The starting design was a 124-residue nanobody set against an anti-sigma factor antagonist from Nonomuraea.

Target: MQRGDSDALVRLTGDLDKLTAPLLKDALVRLFTEGRVAVVIDVAELDFCDSSGLWVLVEHQRRVSAHAGSLGIVNVHGVLQRVLDVTGLKAAFDRVVPAEL

Starting binder: EVQLVESGGGVVQPGGSLRLSCAASGFTFDDITMYWYRQAAGIERELIASISYSGRIFYVDSVKGRFTISRDNSENTMYLQMNSLRAEDTGLYYCAAPQSEPTVVITTEDDLYWGQGTLVTVSS

Here is the predicted structure of the unmutated complex.
């Protein structure tokens, strides 16, 4: 059986907030229904993330974990990095990788 | 029209080095995050490195410390310097770029522009 366990890439740019979080949720659910349960979120160009956006990420981590999947967040910086550090929520994700310069 | 052309692949012995290039045209290179993927036989493509237009860099653990991604915006070119090559690095190497940069861009691999790939073979 061919096994290609490549991560699905989701890129976030701009602001992830109450207005845009539904777009992310829809994209993640679509990947999940297509059987793509290993996901990498690239936030290198994400300017802002609030609790609405964070909740979508946490919910999806729980969803893919229940189906032998994984969720990674890469290029973490700025507001998202501070929130993850303060809340300790980076431990909830399979992989959280800070941005390098 | 967006075009990505990889070059620099070849056959090397384990421990050897190669430098891949990705020449880009048809978009504003300075505003685009660029990605390197690789595909071994019988496996789906996997992301191995990225470099954002702000200069933020990511590597997967299997290549970190051995590969160096870089970009030259004046030449519209991204590079991948591959050192200490191993047999498991054998595969087809692709560069990829997103199609657009609206406020929040939810881009999956189906939405990326892809090059044709350049073959890297590491054999003893």
């Amino acid at each position: 059986m061919q096994r290609g366990d490549s991560d699905a890439l989701v890129r976030l740019t701009g602001d992830l907030d109450k207005l845009t979080a539904p777009l992310l949720k829809d994209a993640l659910v679509r990947l999940f229904t297509e059987g793509r349960v290993a996901v990498v979120i690239d936030v290198a160009e994400l300017d802002f993330c609030d609790s609405s956006g964070l909740w979508v990420l946490v919910e999806h981590q729980r969803r893919v974990s229940a189906h032998a999947g994984s969720l990674g967040i890469v290029n973490v910086h700025g507001v998202l990095q501070r929130v993850l550090d303060v809340t300790g929520l980076k431990a909830a994700f399979d992989r959280v990788v800070p941005a390098e310069l | 029209e967006v075009q990505l052309v990889e070059s620099g692949g070849g056959v090397v012995q384990p421990g050897g080095s190669l430098r891949l290039s990705c020449a880009a045209s048809g978009f504003t290179f300075d505003d685009i995050t660029m990605y390197w993927y690789r595909q071994a036989a019988g496996i789906e493509r996997e992301l191995i490195a990225s470099i954002s237009y702000s200069g933020r860099i990511f590597y997967v653990d299997s290549v970190k410390g051995r590969f160096t991604i870089s970009r030259d915006n004046s030449e519209n070119t991204m590079y991948l310097q591959m050192n200490s090559l191993r047999a498991e690095d054998t595969g087809l190497y692709y560069c990829a770029a997103p199609q657009s940069e609206p406020t929040v861009v939810i881009t999956t691999e189906d939405d990326l522009y892809w090059g044709q790939g350049t073959l890297v073979t590491v054999s003893s």

All structures and binding changes described here were predicted by computation, not observed in experiments. Residues are numbered sequentially along each chain, not by an antibody scheme.

The binder's CDR3 ran along the target strand bearing R11 and T13 and reached helical residues L23, L24 and A27. CDR1 met target L9, R11 and D42, while CDR2 lay over target A44, E45, V74, N75 and the C-terminal stretch. The framework touched the target near its N terminus. This design served as the parent sequence, to be replaced only by a variant predicted to improve on it.

The G55W + I57M + F58L form of the binder was predicted to grip the target far less tightly. In the parent CDR2, G55 had grazed target E100 and L101, I57 had paired backbones with E100, and F58 had rested on target V74 and V97. The variant could not be placed reliably. Crowding by tryptophan and loss of the aromatic ring were both plausible causes.

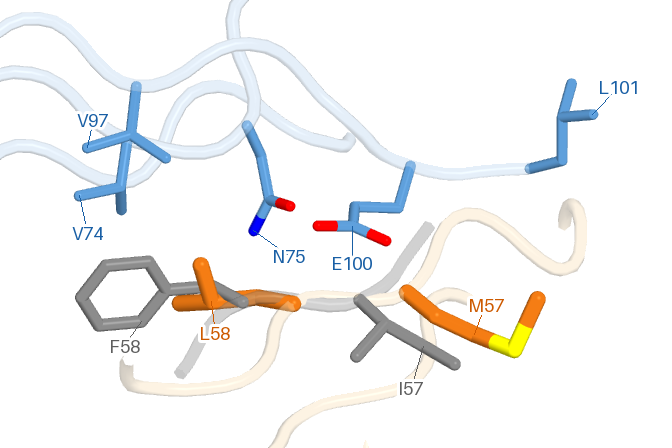
Binder mutations F58L and I57M are shown near target V74, V97 and E100, with old side chains gray, new ones orange and target residues blue. Throughout, dashed lines are the polar contacts of just the one model drawn; the discussion ignores those that don't recur across predictions.

The modelled interaction of the V104L variant lost strength against the parent sequence. Binder V104, in CDR3, had only brushed target T13, and the variant had no dependable pose. So light a contact did not explain the loss, although valine's branching near the backbone may have helped shape the loop.

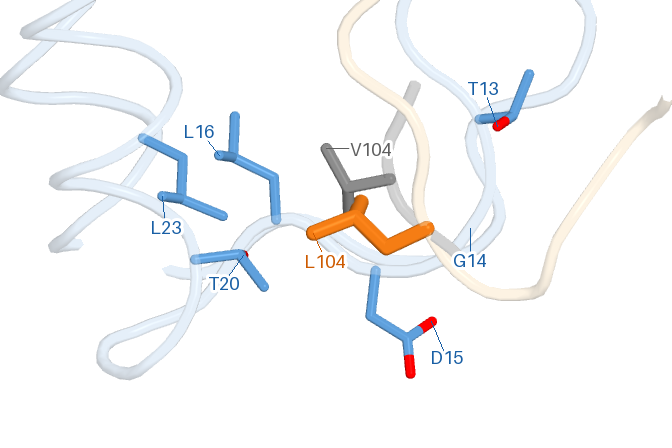
Binder mutation V104L is shown with target T13, D15, L16, T20 and L23.

Carrying Y35D + S52R + G55A, the binder was expected to attach far less firmly. Its CDR1 residue Y35 had lain against target L9 and R11 and hydrogen-bonded to R11 and D42, while its CDR2 residue S52 had bonded to target E45. No clear pose emerged. Aspartate may have been repelled by D42, and arginine may have been too large for the serine's place, but the effects were inseparable.

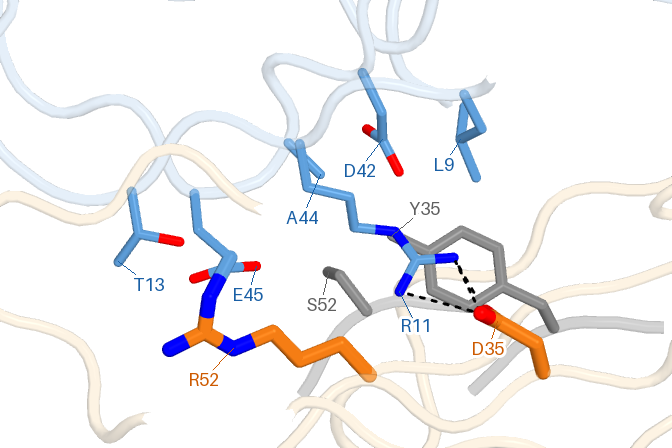
Binder mutations Y35D and S52R appear beside target L9, R11, D42 and E45.

The Y53H + R56I + E101H form was predicted to grip less tightly. In CDR2, Y53 had leaned on target E45, and R56 had stretched across target A44, H77 and A99, bonding to the A44 backbone. In CDR3, E101 had formed a salt bridge with target R11. The new contacts were uncertain, but isoleucine lacks arginine's reach and histidine lacks glutamate's negative charge.

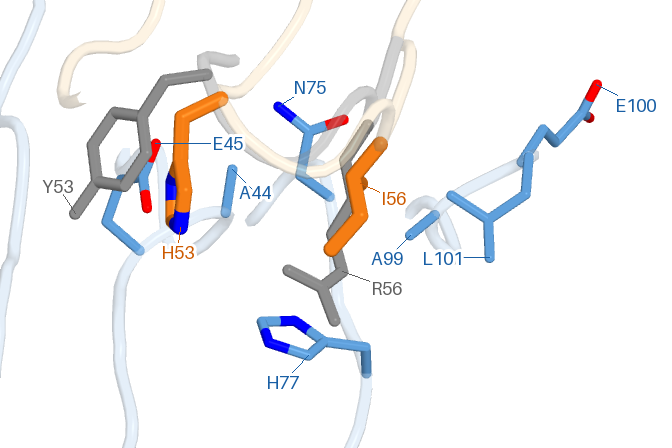
Binder mutations R56I and Y53H are drawn with target A44, E45, H77 and A99.

The computed interaction of the F58I variant lost much of the parent sequence's strength. No trustworthy placement was found. Because isoleucine is also hydrophobic, the result suggested that target V74 and V97 needed the broad, flat ring of binder F58 and that a nonpolar side chain alone was insufficient.

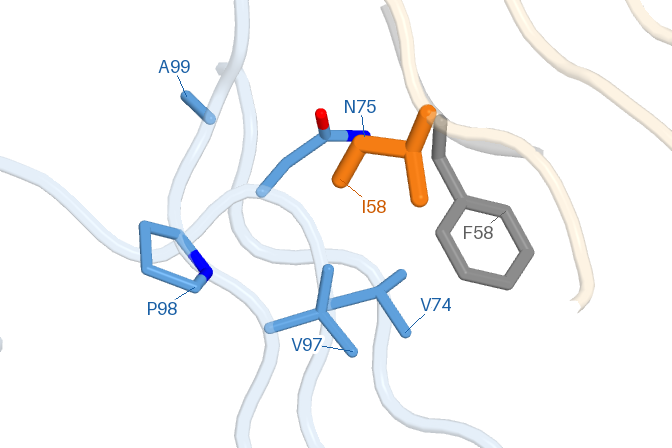
Binder mutation F58I is laid onto the earlier design's pose, near target V74 and V97.

With Y35F, the binder was expected to attach less firmly. The mutation kept the ring that had covered target L9 and R11 and removed only the hydroxyl. Although the variant's pose was unresolved, this pointed to a contribution from the hydrogen bonds to target R11 and D42.

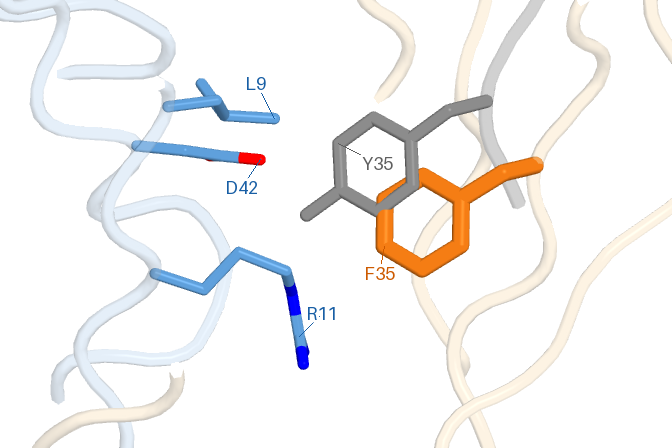
Binder mutation Y35F is shown among target L9, R11 and D42.

The Y35F + S52E + V104I form was predicted to hold the target far less tightly. It too lacked a reliable pose. The loss exceeded that of Y35F alone, implicating at least one of the other mutations. A likely difficulty was the acid at binder position 52, where serine had bonded to the acidic target E45.

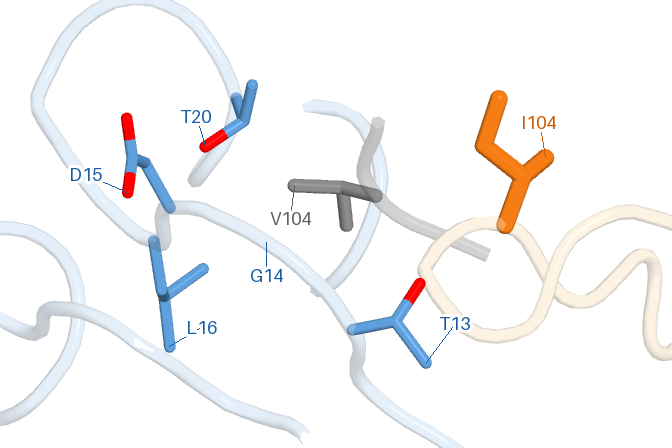
Binder mutation V104I is laid onto the earlier design's pose, beside target T13, D15 and T20.

The modelled interaction of the T108Y variant kept about the strength of the parent sequence. Binder T108, in CDR3, had skimmed target L9 and L31, and tyrosine only skimmed L9. The ring apparently found room but little to engage, and the mutation was not carried forward.

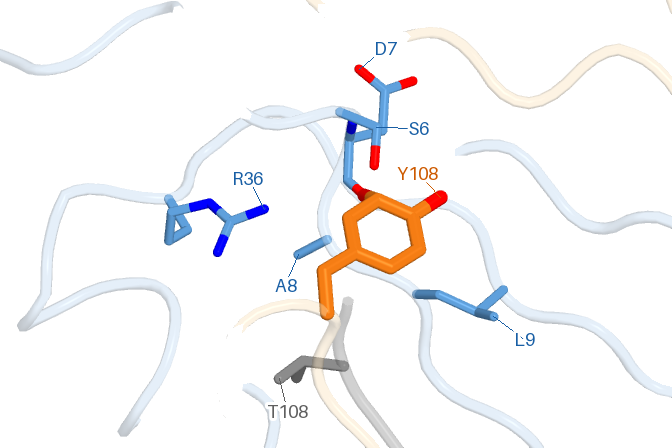
Binder mutation T108Y appears near target A8, L9 and R36, with the old binder laid onto the new pose.

Carrying Y53R + R56N + V104L, the binder was expected to attach much less firmly. Its placement was uncertain. V104L alone had cost less, so the CDR2 mutations probably added to the loss. They removed the ring lying on target E45 and shortened the side chain that had spanned target A44, H77 and A99.

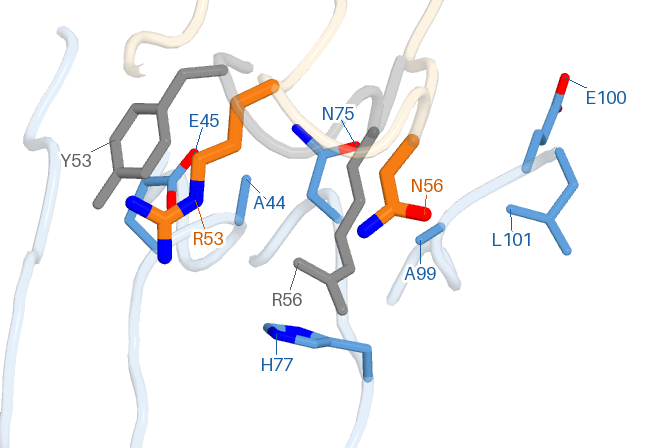
Binder mutations R56N and Y53R are shown with target A44, E45, H77 and A99.

The S52F form was predicted to grip far less tightly. Binder S52 had fitted against target E45 and hydrogen-bonded to it. No firm pose was obtained, but phenylalanine cannot make that bond and would presumably crowd the carboxylate. Poor tolerance of bulk also fitted the earlier variants with arginine or glutamate here.

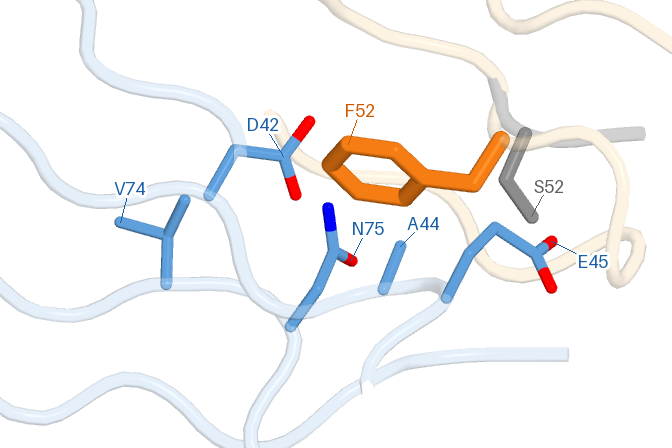
Binder mutation S52F is laid onto the earlier design's pose, near target D42, E45 and N75.

The computed interaction of the I57H variant gained strength over the parent sequence. Binder I57 had engaged target E100 through its backbone. Histidine kept that pairing, added side-chain hydrogen bonds to the backbone and carboxylate of E100, and nestled against E100 and L101, while its own backbone bonded to target N75. A polar ring seemed to suit this acidic spot better than a hydrocarbon did. Elsewhere, binder E109 gained contact with target A8, and the backbones of binder S54 and P102 lost their bonds to target E45 and T13, respectively. This variant became the parent sequence.

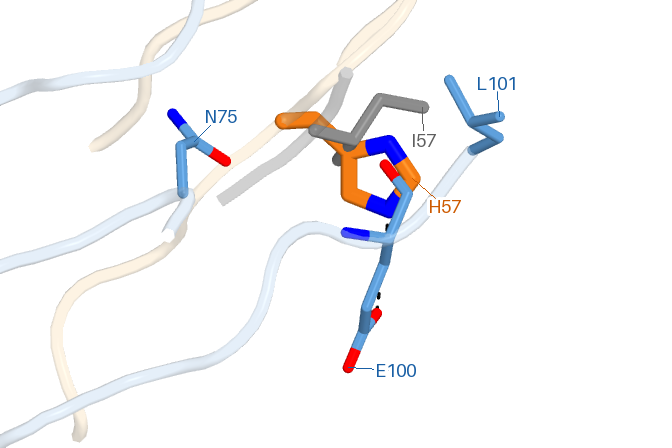
Binder mutation I57H is drawn with target N75, E100 and L101.

With R56N + V104I + E109Y added, the binder was expected to attach far less firmly. In the parent CDR3, E109 had lain along target A8 and L9, bonded to the L9 backbone and formed a salt bridge with target R36. The variant could not be positioned with confidence. Losing that charge and shortening binder R56 were both credible causes, and V104I could not be excluded.

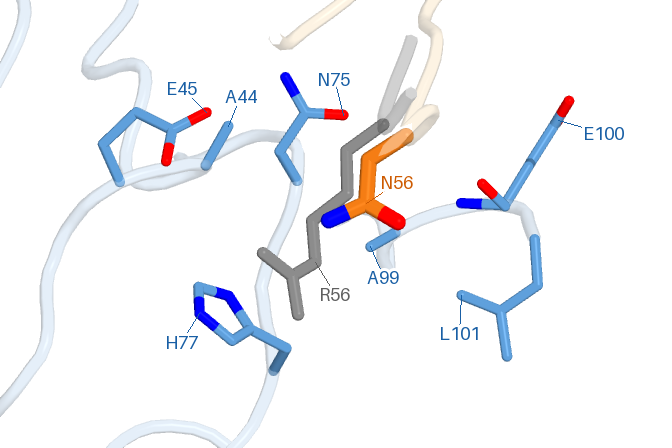
Binder mutation R56N appears beside target A44, H77, A99 and L101.

The V104L form of the new parent sequence was predicted to grip far less tightly. Binder V104 had by then formed a backbone hydrogen bond to target T13, and the leucine variant gave no settled pose. Since leucine offers the same backbone groups, its effect was probably indirect, perhaps through loop conformation.

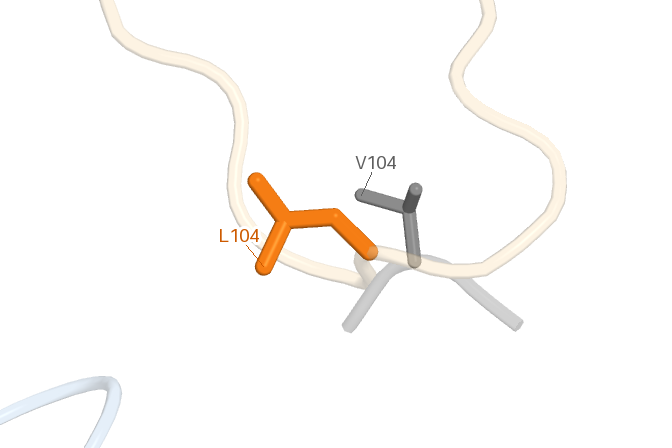
Binder mutation V104L is shown with no target residue close enough to be drawn.

The modelled interaction of the D31T + R56K + T108K variant lost strength against the parent sequence. Binder position 31, in CDR1, gave up a faint contact with target R11, and position 108 traded light contacts with target L9 and V10 for one with R36. Binder K56 still covered target A44, H77 and A99, but lost the A44 hydrogen bond and the L101 contact. The pose shifted as well. Some contacts returned, including the salt bridge from binder E101 to target R11, but binder V104 and V105 let go of target T13, and binder I106 left target L23. That loosening of CDR3 may have outweighed the gains.

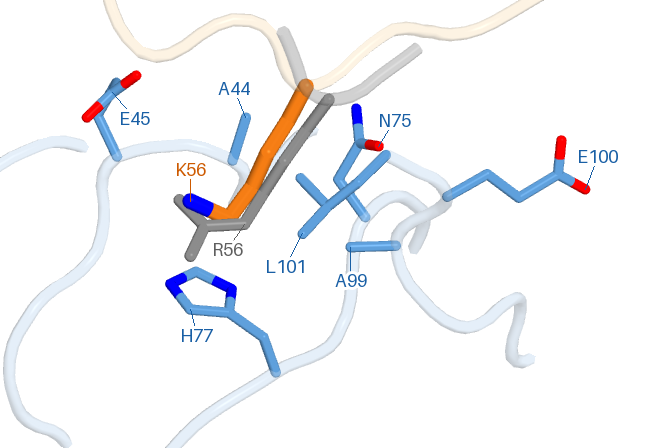
Binder mutation R56K is shown near target A44, H77, A99 and L101.

Carrying R56K + T103G + V105T, the binder was expected to attach far more firmly. Its K56 again lay across target A44, H77 and A99 without arginine's hydrogen bond. In CDR3, position 103 had no lasting target contact before or after, while T105 kept the backbone pairing with target T13 and moved its packing from target T20 to T13. Framework E44 gained a backbone pairing with target Q2 and a salt bridge with target R3, although binder R45 and E109 lost contacts with target S6 and A8, respectively. Glycine may have eased the loop's turn, and threonine may have suited its polar neighbor, but no mutation could be credited alone. All three entered the parent sequence.

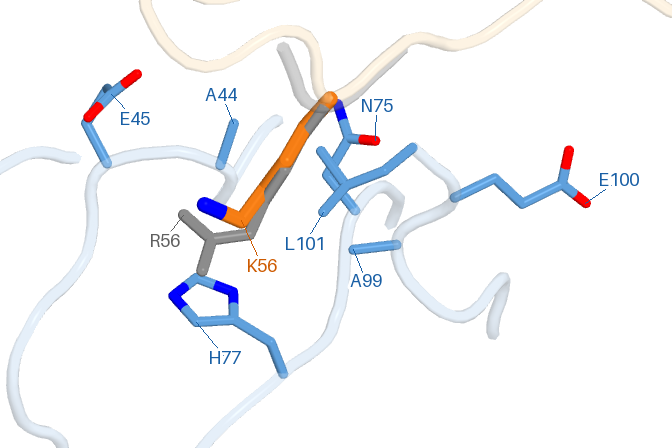
Binder mutation R56K is drawn with target A44, E45, H77 and A99.

The V104L + I106V + T107V form was predicted to grip far less tightly. Binder L104 lay against target D15, L16, T20 and L23 but lacked valine's backbone bond to T13. Binder V106 kept target L23 and L24 and added L12, while binder V107 retained the backbone pairing with target R11 but no longer packed against it. The added packing apparently did not repay what was lost along the strand.

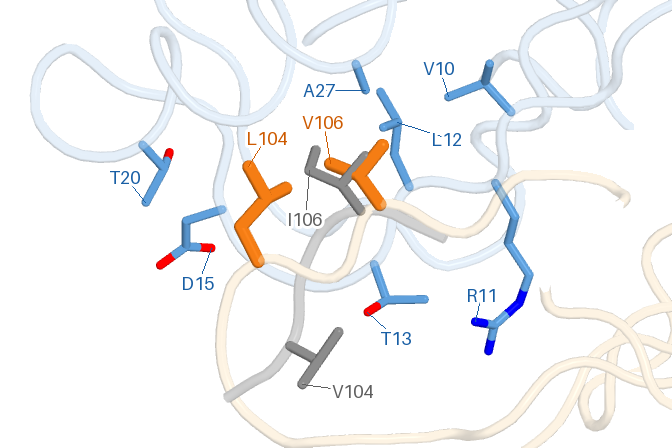
Binder mutations I106V and V104L appear with target L12, T13, D15 and T20.

The computed interaction of the variant with T107V alone also fell far below the parent sequence in strength. The backbone pairing with target R11 survived, but neither binder position 107 nor binder Y35 rested on R11 any longer, and framework G42 lost its backbone bond to target Q2. Valine is nearly threonine's shape, so the hydroxyl probably helped organize the surroundings of this charged residue.

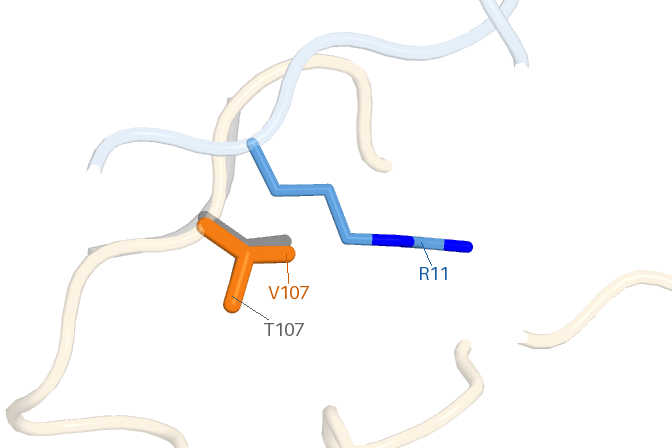
Binder mutation T107V is shown beside target R11.

With T108V, the binder was expected to attach less firmly. Both residues only grazed target L9 and V10, and a faint contact with target A27 disappeared, so local contacts explained little. Farther away, binder S50 gained a bond to target N75 and binder F58 regained target V97, but framework G42 and E44 lost their bonds to target Q2, and E44 its salt bridge to target R3. The cost may therefore have been indirect.

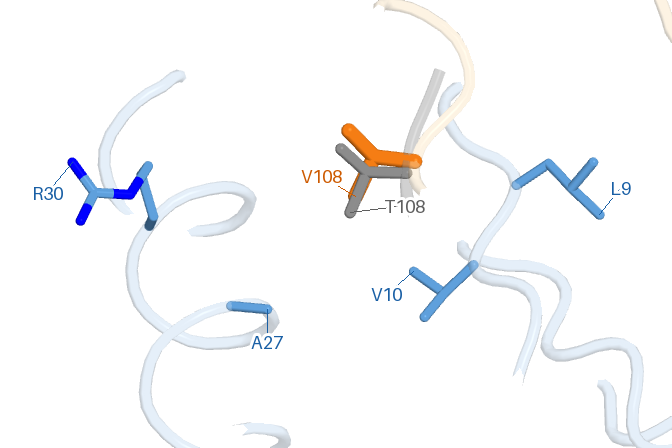
Binder mutation T108V is drawn with target L9, V10, A27 and R30.

The best design overall carried R56K + I57H + T103G + V105T. It was predicted to bind far better than the starting design, with moderate confidence in the modelled interface.

Final binder: EVQLVESGGGVVQPGGSLRLSCAASGFTFDDITMYWYRQAAGIERELIASISYSGKHFYVDSVKGRFTISRDNSENTMYLQMNSLRAEDTGLYYCAAPQSEPGVTITTEDDLYWGQGTLVTVSS

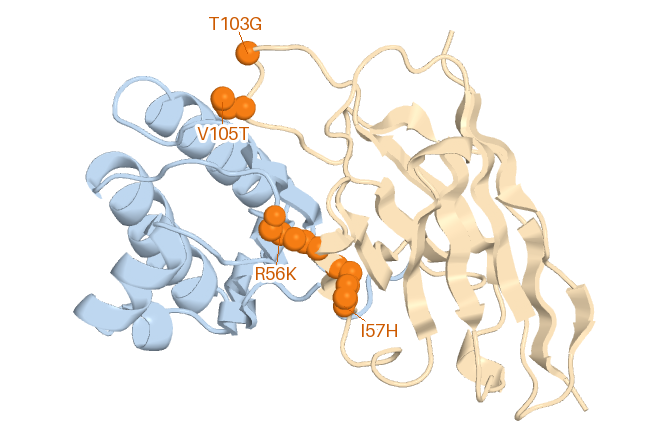
The whole final complex is shown with the target pale blue, the binder pale orange and the side chains that differ from the start as orange spheres.

Taken together, the predictions favored a CDR3 that followed the target strand through backbone hydrogen bonds, from binder positions 104 and 105 to target T13 and from position 107 to target R11. They preferred valine to leucine at 104 and threonine to valine at 107, while G103 and T105 were supported only as a set with K56. In the best design, the binder's hydrophobic I106 met target L23 and L24, and its acidic E109 and E44 paired with target R36 and R3, respectively. Binder position 108 accepted tyrosine without gain and fared worse with valine.

In the other binder loops, the predictions favored a hydroxyl-bearing ring at 35 for target L9, R11 and D42, a small hydrogen-bond donor at 52 for target E45, histidine at 57 for target E100 and L101, and phenylalanine at 58 for target V74. A long, basic side chain appeared to suit position 56, though it was never changed alone. The changes to avoid, by these predictions, were adding bulk at 52, removing the ring at 58, placing leucine at 104, and giving up the hydroxyl at 35 or 107.